Stepwise mutation of a minibinder against a Single Cache domain-containing protein

The target was a Single Cache domain-containing protein with this sequence: MNLLRRLILIGACSAAMGAASAADPARGTKDEAKALAEAAAAHVNKVGSEQAFKDFADAKWHPKDMYVFAQSMDGVMIYHGANEKLVGKNFNDVKDSTGKEFNKEMIAAARKGAGWVDYQWVHPATKKIEDKTSYVVRINKPEGFVGVGIYR

The starting minibinder, which served as the first template, was: MSKKYSFDEVYEILKELKKKAKGEAREKYMTLIMWLLEGEAKIAIEEIEEIDDSIMSEEDLELLYDAFSSLL

Modelled complex:
Amino acid sequence: MNLLRRLILIGACSAAMGAASAADPARGTKDEAKALAEAAAAHVNKVGSEQAFKDFADAKWHPKDMYVFAQSMDGVMIYHGANEKLVGKNFNDVKDSTGKEFNKEMIAAARKGAGWVDYQWVHPATKKIEDKTSYVVRINKPEGFVGVGIYR
Amino acid sequence: MSKKYSFDEVYEILKELKKKAKGEAREKYMTLIMWLLEGEAKIAIEEIEEIDDSIMSEEDLELLYDAFSSLL
Repeated sequence: MNLLRRLILIGACSAAMGAASAADPARGTKDEAKALAEAAAAHVNKVGSEQAFKDFADAKWHPKDMYVFAQSMDGVMIYHGANEKLVGKNFNDVKDSTGKEFNKEMIAAARKGAGWVDYQWVHPATKKIEDKTSYVVRINKPEGFVGVGIYR
Repeated sequence: MSKKYSFDEVYEILKELKKKAKGEAREKYMTLIMWLLEGEAKIAIEEIEEIDDSIMSEEDLELLYDAFSSLL
């Protein structure tokens, strides 16, 4: 009797700890980010960027802490799922905290079709510089790429 | 007259301040640039309010406070 109630309380505490992590969105995995980026690129190629960027506002394109972004091959942001004020800004010369020109690496990976780019960036929930990685996938209309980033 | 700053103006201000800065001030400007690029103006303001005037001048702190407040 008392041991079973203790196990239930431990289970409830574990569920509460899991619910506490739900106050900060769960982090996406590399497999999930790659799958989302590939699906986003396929969607852009299927319906065109104008319609795809409207569709990306739907919650299914924002699983966990992930969102889609898109750029031209010149590094100009053409869609951003988290901050529309970035649209029209050129990211080609942006550096991470180590001085890495990670956006140039994204463009290079996209020119090869797809790839991962690692960099260091601030995490909104922890307010600390953490390892971030983005999977980028080439798109054709317009010529550019989509990407999905995750914190490791 | 309080000036309103655009995203581009805030970015340029931060790049110029970072370019001239050394040590801890440079690290703080770098972090503020990242908050700008994440769209986290509120977090940036909270950090500015906690920065000691031994790290950055009061004039620069007031400038940055006004700049990020324009983006709320």

All structures and binding changes described here were predicted by computation, not observed in experiments.

The first candidate carried M34E and W35L in the binder's second helix. M34 had rested against target S97, W121, V122 and I129, and W35 against target V122, H123, P124 and K127. The double substitution was predicted to reduce affinity greatly. No reliable bound arrangement emerged. Placing a charge on a largely nonpolar patch and removing a broad ring could each have been costly, but their effects could not be separated.

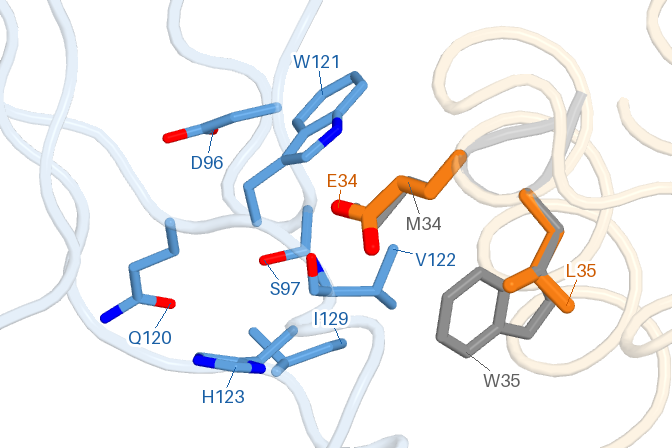
M34E and W35L laid onto the template's pose near target S97, W121, V122 and I129, with old side chains gray, new ones orange and target residues blue. In every panel, a dashed line is a polar contact in that particular model; the text goes by what most predictions agree on, which may be fewer bonds.

The next candidate carried D8Y in the first helix, where D8 had formed a salt bridge with target K89. Introducing D8Y sharply decreased the computed affinity. The binder could no longer be placed with confidence, perhaps because tyrosine lacked the charge that complemented the lysine, or was too bulky for the site.

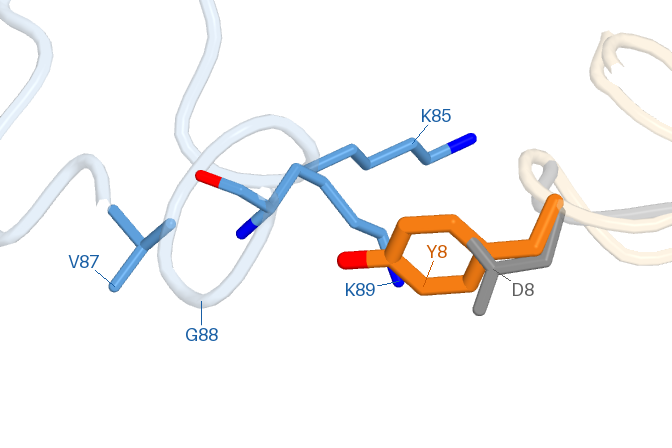
D8Y laid onto the template's pose near target K85, V87, G88 and K89.

Y11W in the first helix was then paired with E40Q in a loop. Y11 had only grazed target V94, and E40 had only grazed target P124. This variant was predicted to be a better binder than the template. W11 packed against target K89 and Q40 against target P124. Binder F7 also reached target K85, binder M34 traded target I129 for D96, and binder L71 lost a backbone hydrogen bond to target K85. The larger ring may have covered the lysine's hydrocarbon stem, and a neutral amide may have suited proline better than a charge did. Neither could be credited alone, and both entered the template.

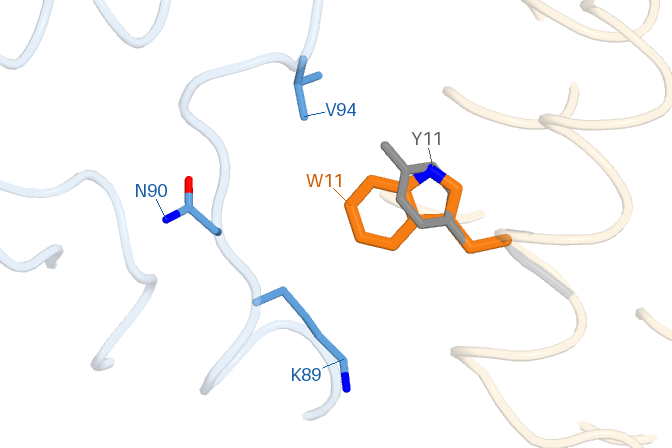
Y11W near target K89, N90 and V94, with the earlier binder laid onto the new pose.

K42R changed a third-helix lysine that had no lasting contact with the target. The variant was expected to bind about as tightly as the template and was not kept. Although the binder shifted, R42 found no steady partner either. Exchanging one positive side chain for another outside the interface probably changed little that mattered.

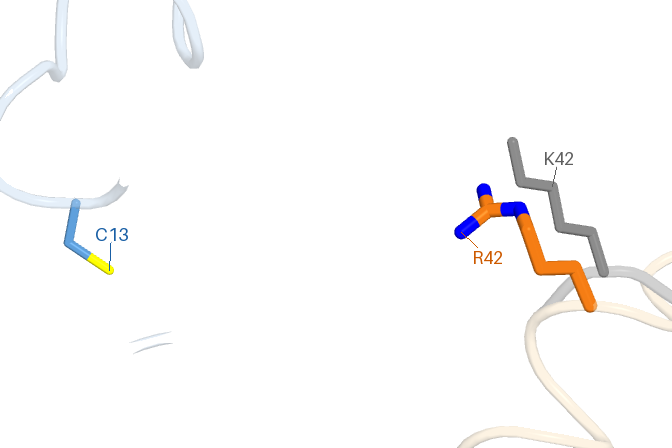
K42R with target C13.

D53T altered a loop residue that had brushed target N2. Modelled binding was essentially flat, and the template stayed as it was. The pose moved and T53 made no persistent contact, suggesting that the aspartate's light touch had contributed little.

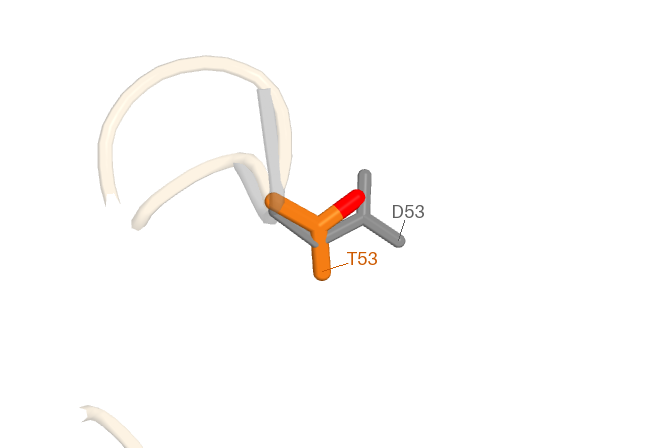
D53T, with the earlier binder laid onto the new pose and no target residue near enough to show.

The next candidate combined F7Y and M34I. F7 had lain against target K85, L86 and K89, and M34 against target D96, S97, W121 and V122. These substitutions were predicted to reduce affinity severely. There was no dependable complex to inspect. Tyrosine's hydroxyl may have been hard to accommodate, or branched isoleucine may have fitted poorly where flexible methionine had lain.

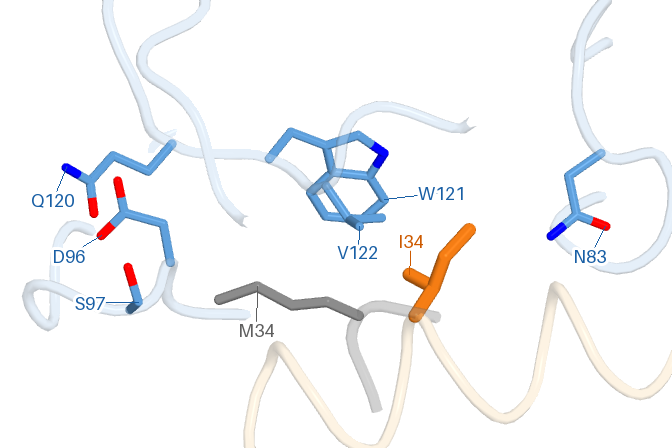
M34I among target N83, D96, S97, Q120, W121 and V122.

W11Q replaced the recently added tryptophan, which had packed against target K89. Introducing it into the binder greatly decreased the predicted affinity. Q11 held no steady contact and the binder moved, separating its F7 from target K85 and its Q40 from target P124. Since both tyrosine and tryptophan had served here, an aromatic ring at position 11 probably helped to seat the binder.

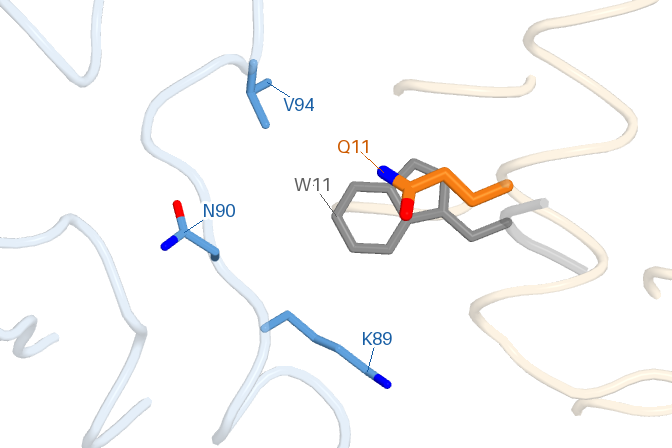
W11Q near target K89, N90 and V94.

D8L changed the aspartate that paired with target K89. In the prediction, this variant was a far worse binder than the template. As with D8Y, no trustworthy pose was found. Two uncharged replacements of different shapes had now fared poorly, suggesting that these templates preferred a small acidic residue beside the lysine.

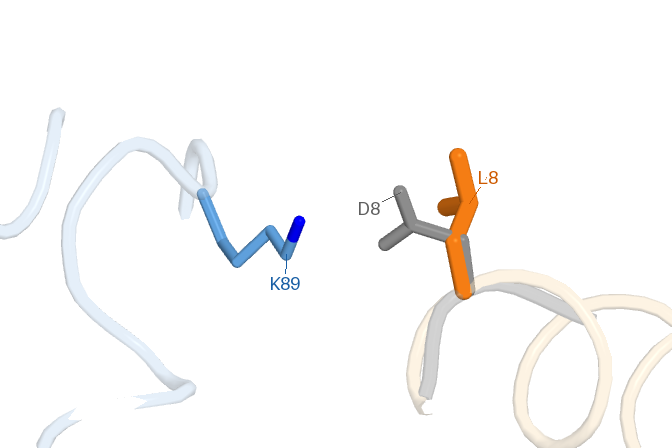
D8L laid onto the template's pose beside target K89.

E38G in the second helix came with E49H in the third. E38 had packed against and hydrogen-bonded to target W121 while forming a salt bridge with target K132, and E49 had touched target I8 and L9. The variant was expected to bind much less tightly than the template. G38 merely skimmed target V122, and H49 met target R6. In the shifted pose, binder M34 lost target S97 and V122, binder W35 exchanged target H123 for K128, and binder Q40 reached target K127. Glycine could not replace the glutamate's side-chain bonds and may have loosened the helix, although E49H could have shared the blame.

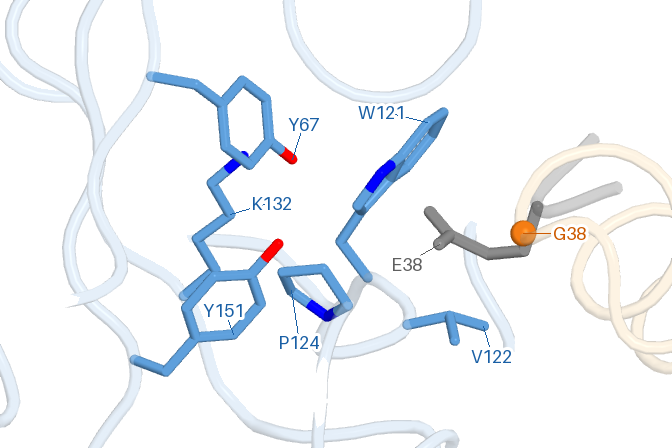
E38G among target Y67, W121, V122, P124, K132 and Y151.

L37Q was tried together with K42R. L37, in the second helix, had nestled against target F91 and W121, while K42 had no regular partner. Computed binding fell steeply relative to the template. The variant had no well-defined position on the target. Because K42R alone had been about neutral, L37Q was the likelier cause, presumably through setting a polar amide against aromatic rings.

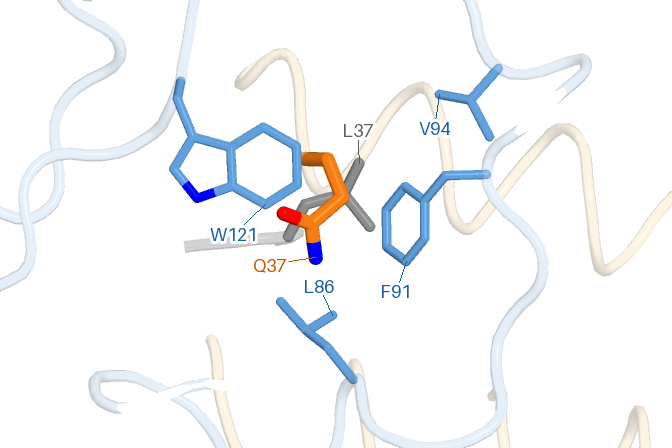
L37Q facing target L86, F91, V94 and W121.

T31I changed a second-helix threonine that had made only glancing contact with target V122. The substitution was predicted to enhance affinity. I31 packed against target I129, so the gain probably came from replacing a small polar side chain with a hydrophobic one that could reach a nonpolar neighbor. Isoleucine also tends to suit helices better than threonine does. T31I joined Y11W and E40Q in the template.

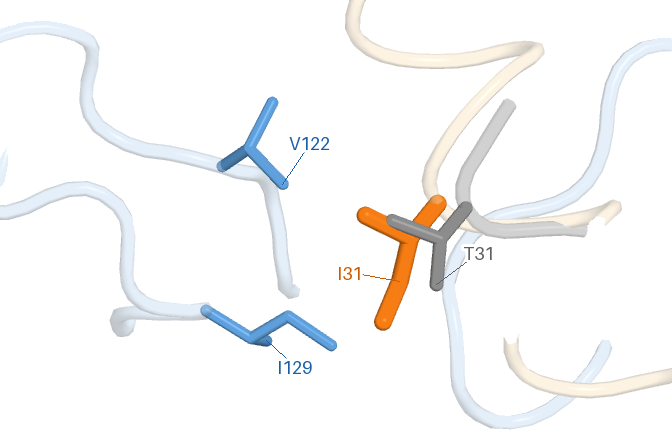
T31I beside target V122 and I129.

W35L was next tested alone, replacing the ring that had spanned target V122, H123, P124 and K127. Introducing it strongly decreased the modelled affinity. L35 found no stable contact, and the binder slid. Its M30 moved from target S97 to K95, and its L37 gained target L86 but lost target W121 and a backbone hydrogen bond to target N83. Leucine was apparently too small to cover this stretch, so hydrophobicity alone seemed insufficient.

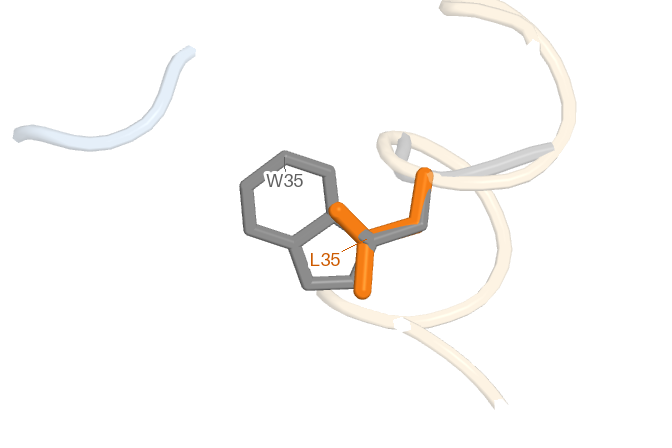
W35L, with the earlier binder laid onto the new pose and no target residue near enough to show.

Another candidate paired W35H with E58W in the fourth helix. W35 had covered target V122 through P124 and K127, and E58 had touched target L3. It was predicted to be a much worse binder than the template. H35 made no lasting contact, while W58 met target M1. The repositioned binder formed salt bridges from its K18 and R26 to target D93 and from its E27 to target K95, but its F7, W11 and M30 lost target L86, V94 and S97, respectively. Histidine's smaller, more polar ring probably could not stand in for tryptophan, though the role of E58W was unresolved.

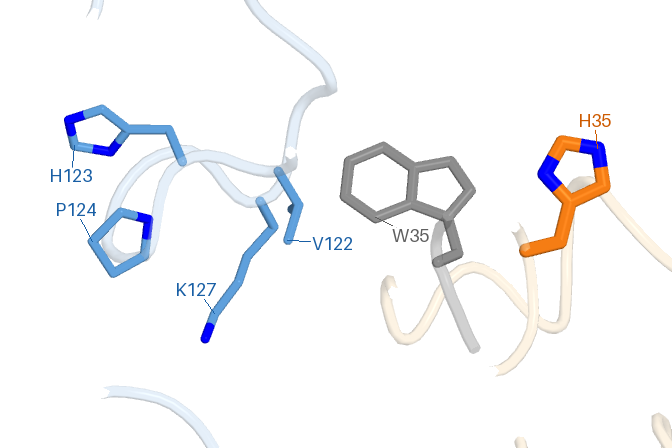
W35H with target V122, H123, P124 and K127.

M30Q and L37F were made together in the second helix. M30 had leaned on target S97, and L37 had packed against target F91, V94 and W121, with a backbone hydrogen bond to target N83. The variant was expected to bind more tightly than the template. Q30 hydrogen-bonded to the backbone of target K95 and D96, and F37 kept the leucine's packing partners. Binder M34 regained target I129, and binder E38 settled against target V122 and P124. Meanwhile binder F7 lost target K85 and L86, and binder D8 lost its salt bridge to target K89, which was evidently dispensable here. The amide plausibly suited the target loop's backbone, and the phenyl ring its aromatic neighbors, but neither was tested alone. Both were carried into the template.

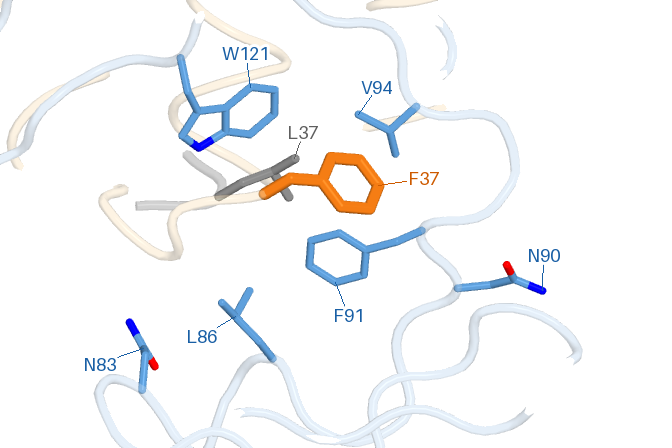
L37F among target N83, L86, N90, F91, V94 and W121.

M34Q was then combined with W35L. M34 had contacted target D96, S97, W121, V122 and I129, and W35 still lay along target V122, H123, P124 and K127. Predicted binding dropped far below the template's. Q34 kept target W121 and V122 and hydrogen-bonded to the latter's backbone, while L35 kept only target V122 and P124. Binder E38 moved its packing from target V122 to W121. The new hydrogen bond apparently did not offset the reduced coverage, but since W35L had been damaging alone, the effect of M34Q remained uncertain.

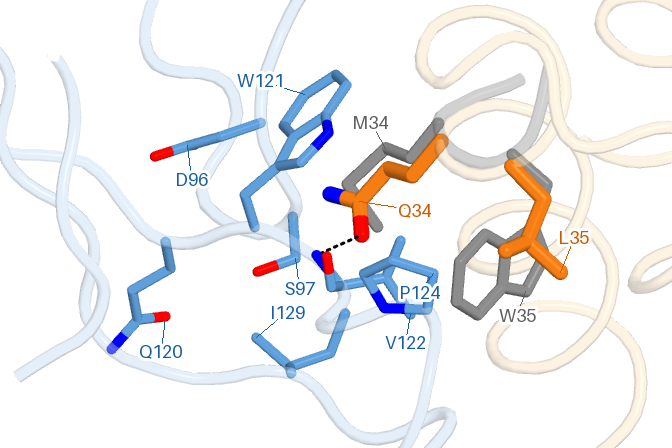
M34Q and W35L near target D96, S97, W121, V122, P124 and I129.

D53M replaced a loop aspartate that had no steady target contact in this template. The substitution was predicted to reduce affinity. M53 only brushed target L3 and R6. Binder F7 recovered target K85 and L86, and binder D8 its bridge to target K89. However, binder Q30 and G39 lost hydrogen bonds to target D96 and N83, respectively, and binder E38 left target V122. The losses may have outweighed the gains, but the methionine's own contacts did not explain the result.

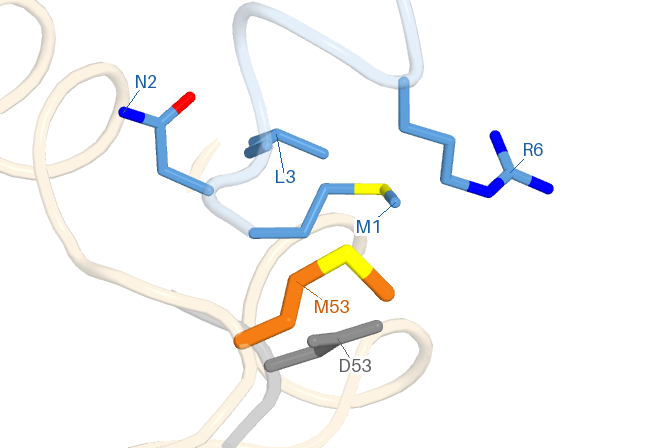
D53M near target M1, N2, L3 and R6.

The best design overall carried Y11W, M30Q, T31I, L37F and E40Q. It had a confidently modelled interface and was predicted to bind far better than the starting minibinder.

Its sequence was: MSKKYSFDEVWEILKELKKKAKGEAREKYQILIMWLFEGQAKIAIEEIEEIDDSIMSEEDLELLYDAFSSLL

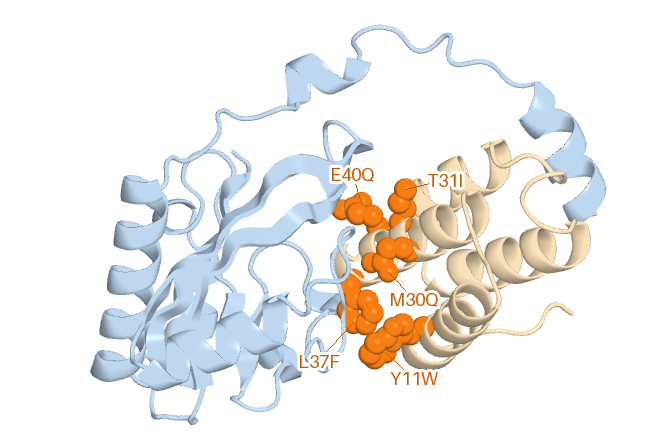
The final complex, with the target pale blue, the binder pale orange and side chains that differed from the start as orange spheres.

The predictions favored an interface carried by the binder's second helix. They preferred hydrophobic isoleucine at 31 against target I129, tryptophan at 35 across target V122, H123, P124 and K127, and a large nonpolar residue at 37 against target F91, V94 and W121. They also favored hydrogen-bonding glutamine at 30, flexible methionine at 34 and glutamate at 38 bonded to target W121, although those positions were only ever changed alongside others. In the first helix, the preference was for an aromatic ring at 11 and aspartate at 8, with phenylalanine retained at 7. Binder Q40 was carried along without a separate test, and binder I43 and E46, never mutated, supplied packing and a salt bridge at target K127.

The predictions argued against smaller side chains at binder position 35, glutamine at 11 or 37, and bulky uncharged residues at 8. Methionine at 53 carried a lesser penalty, and glycine at 38 was suspect. Modest changes outside the main interface, such as K42R and D53T, offered no predicted gain.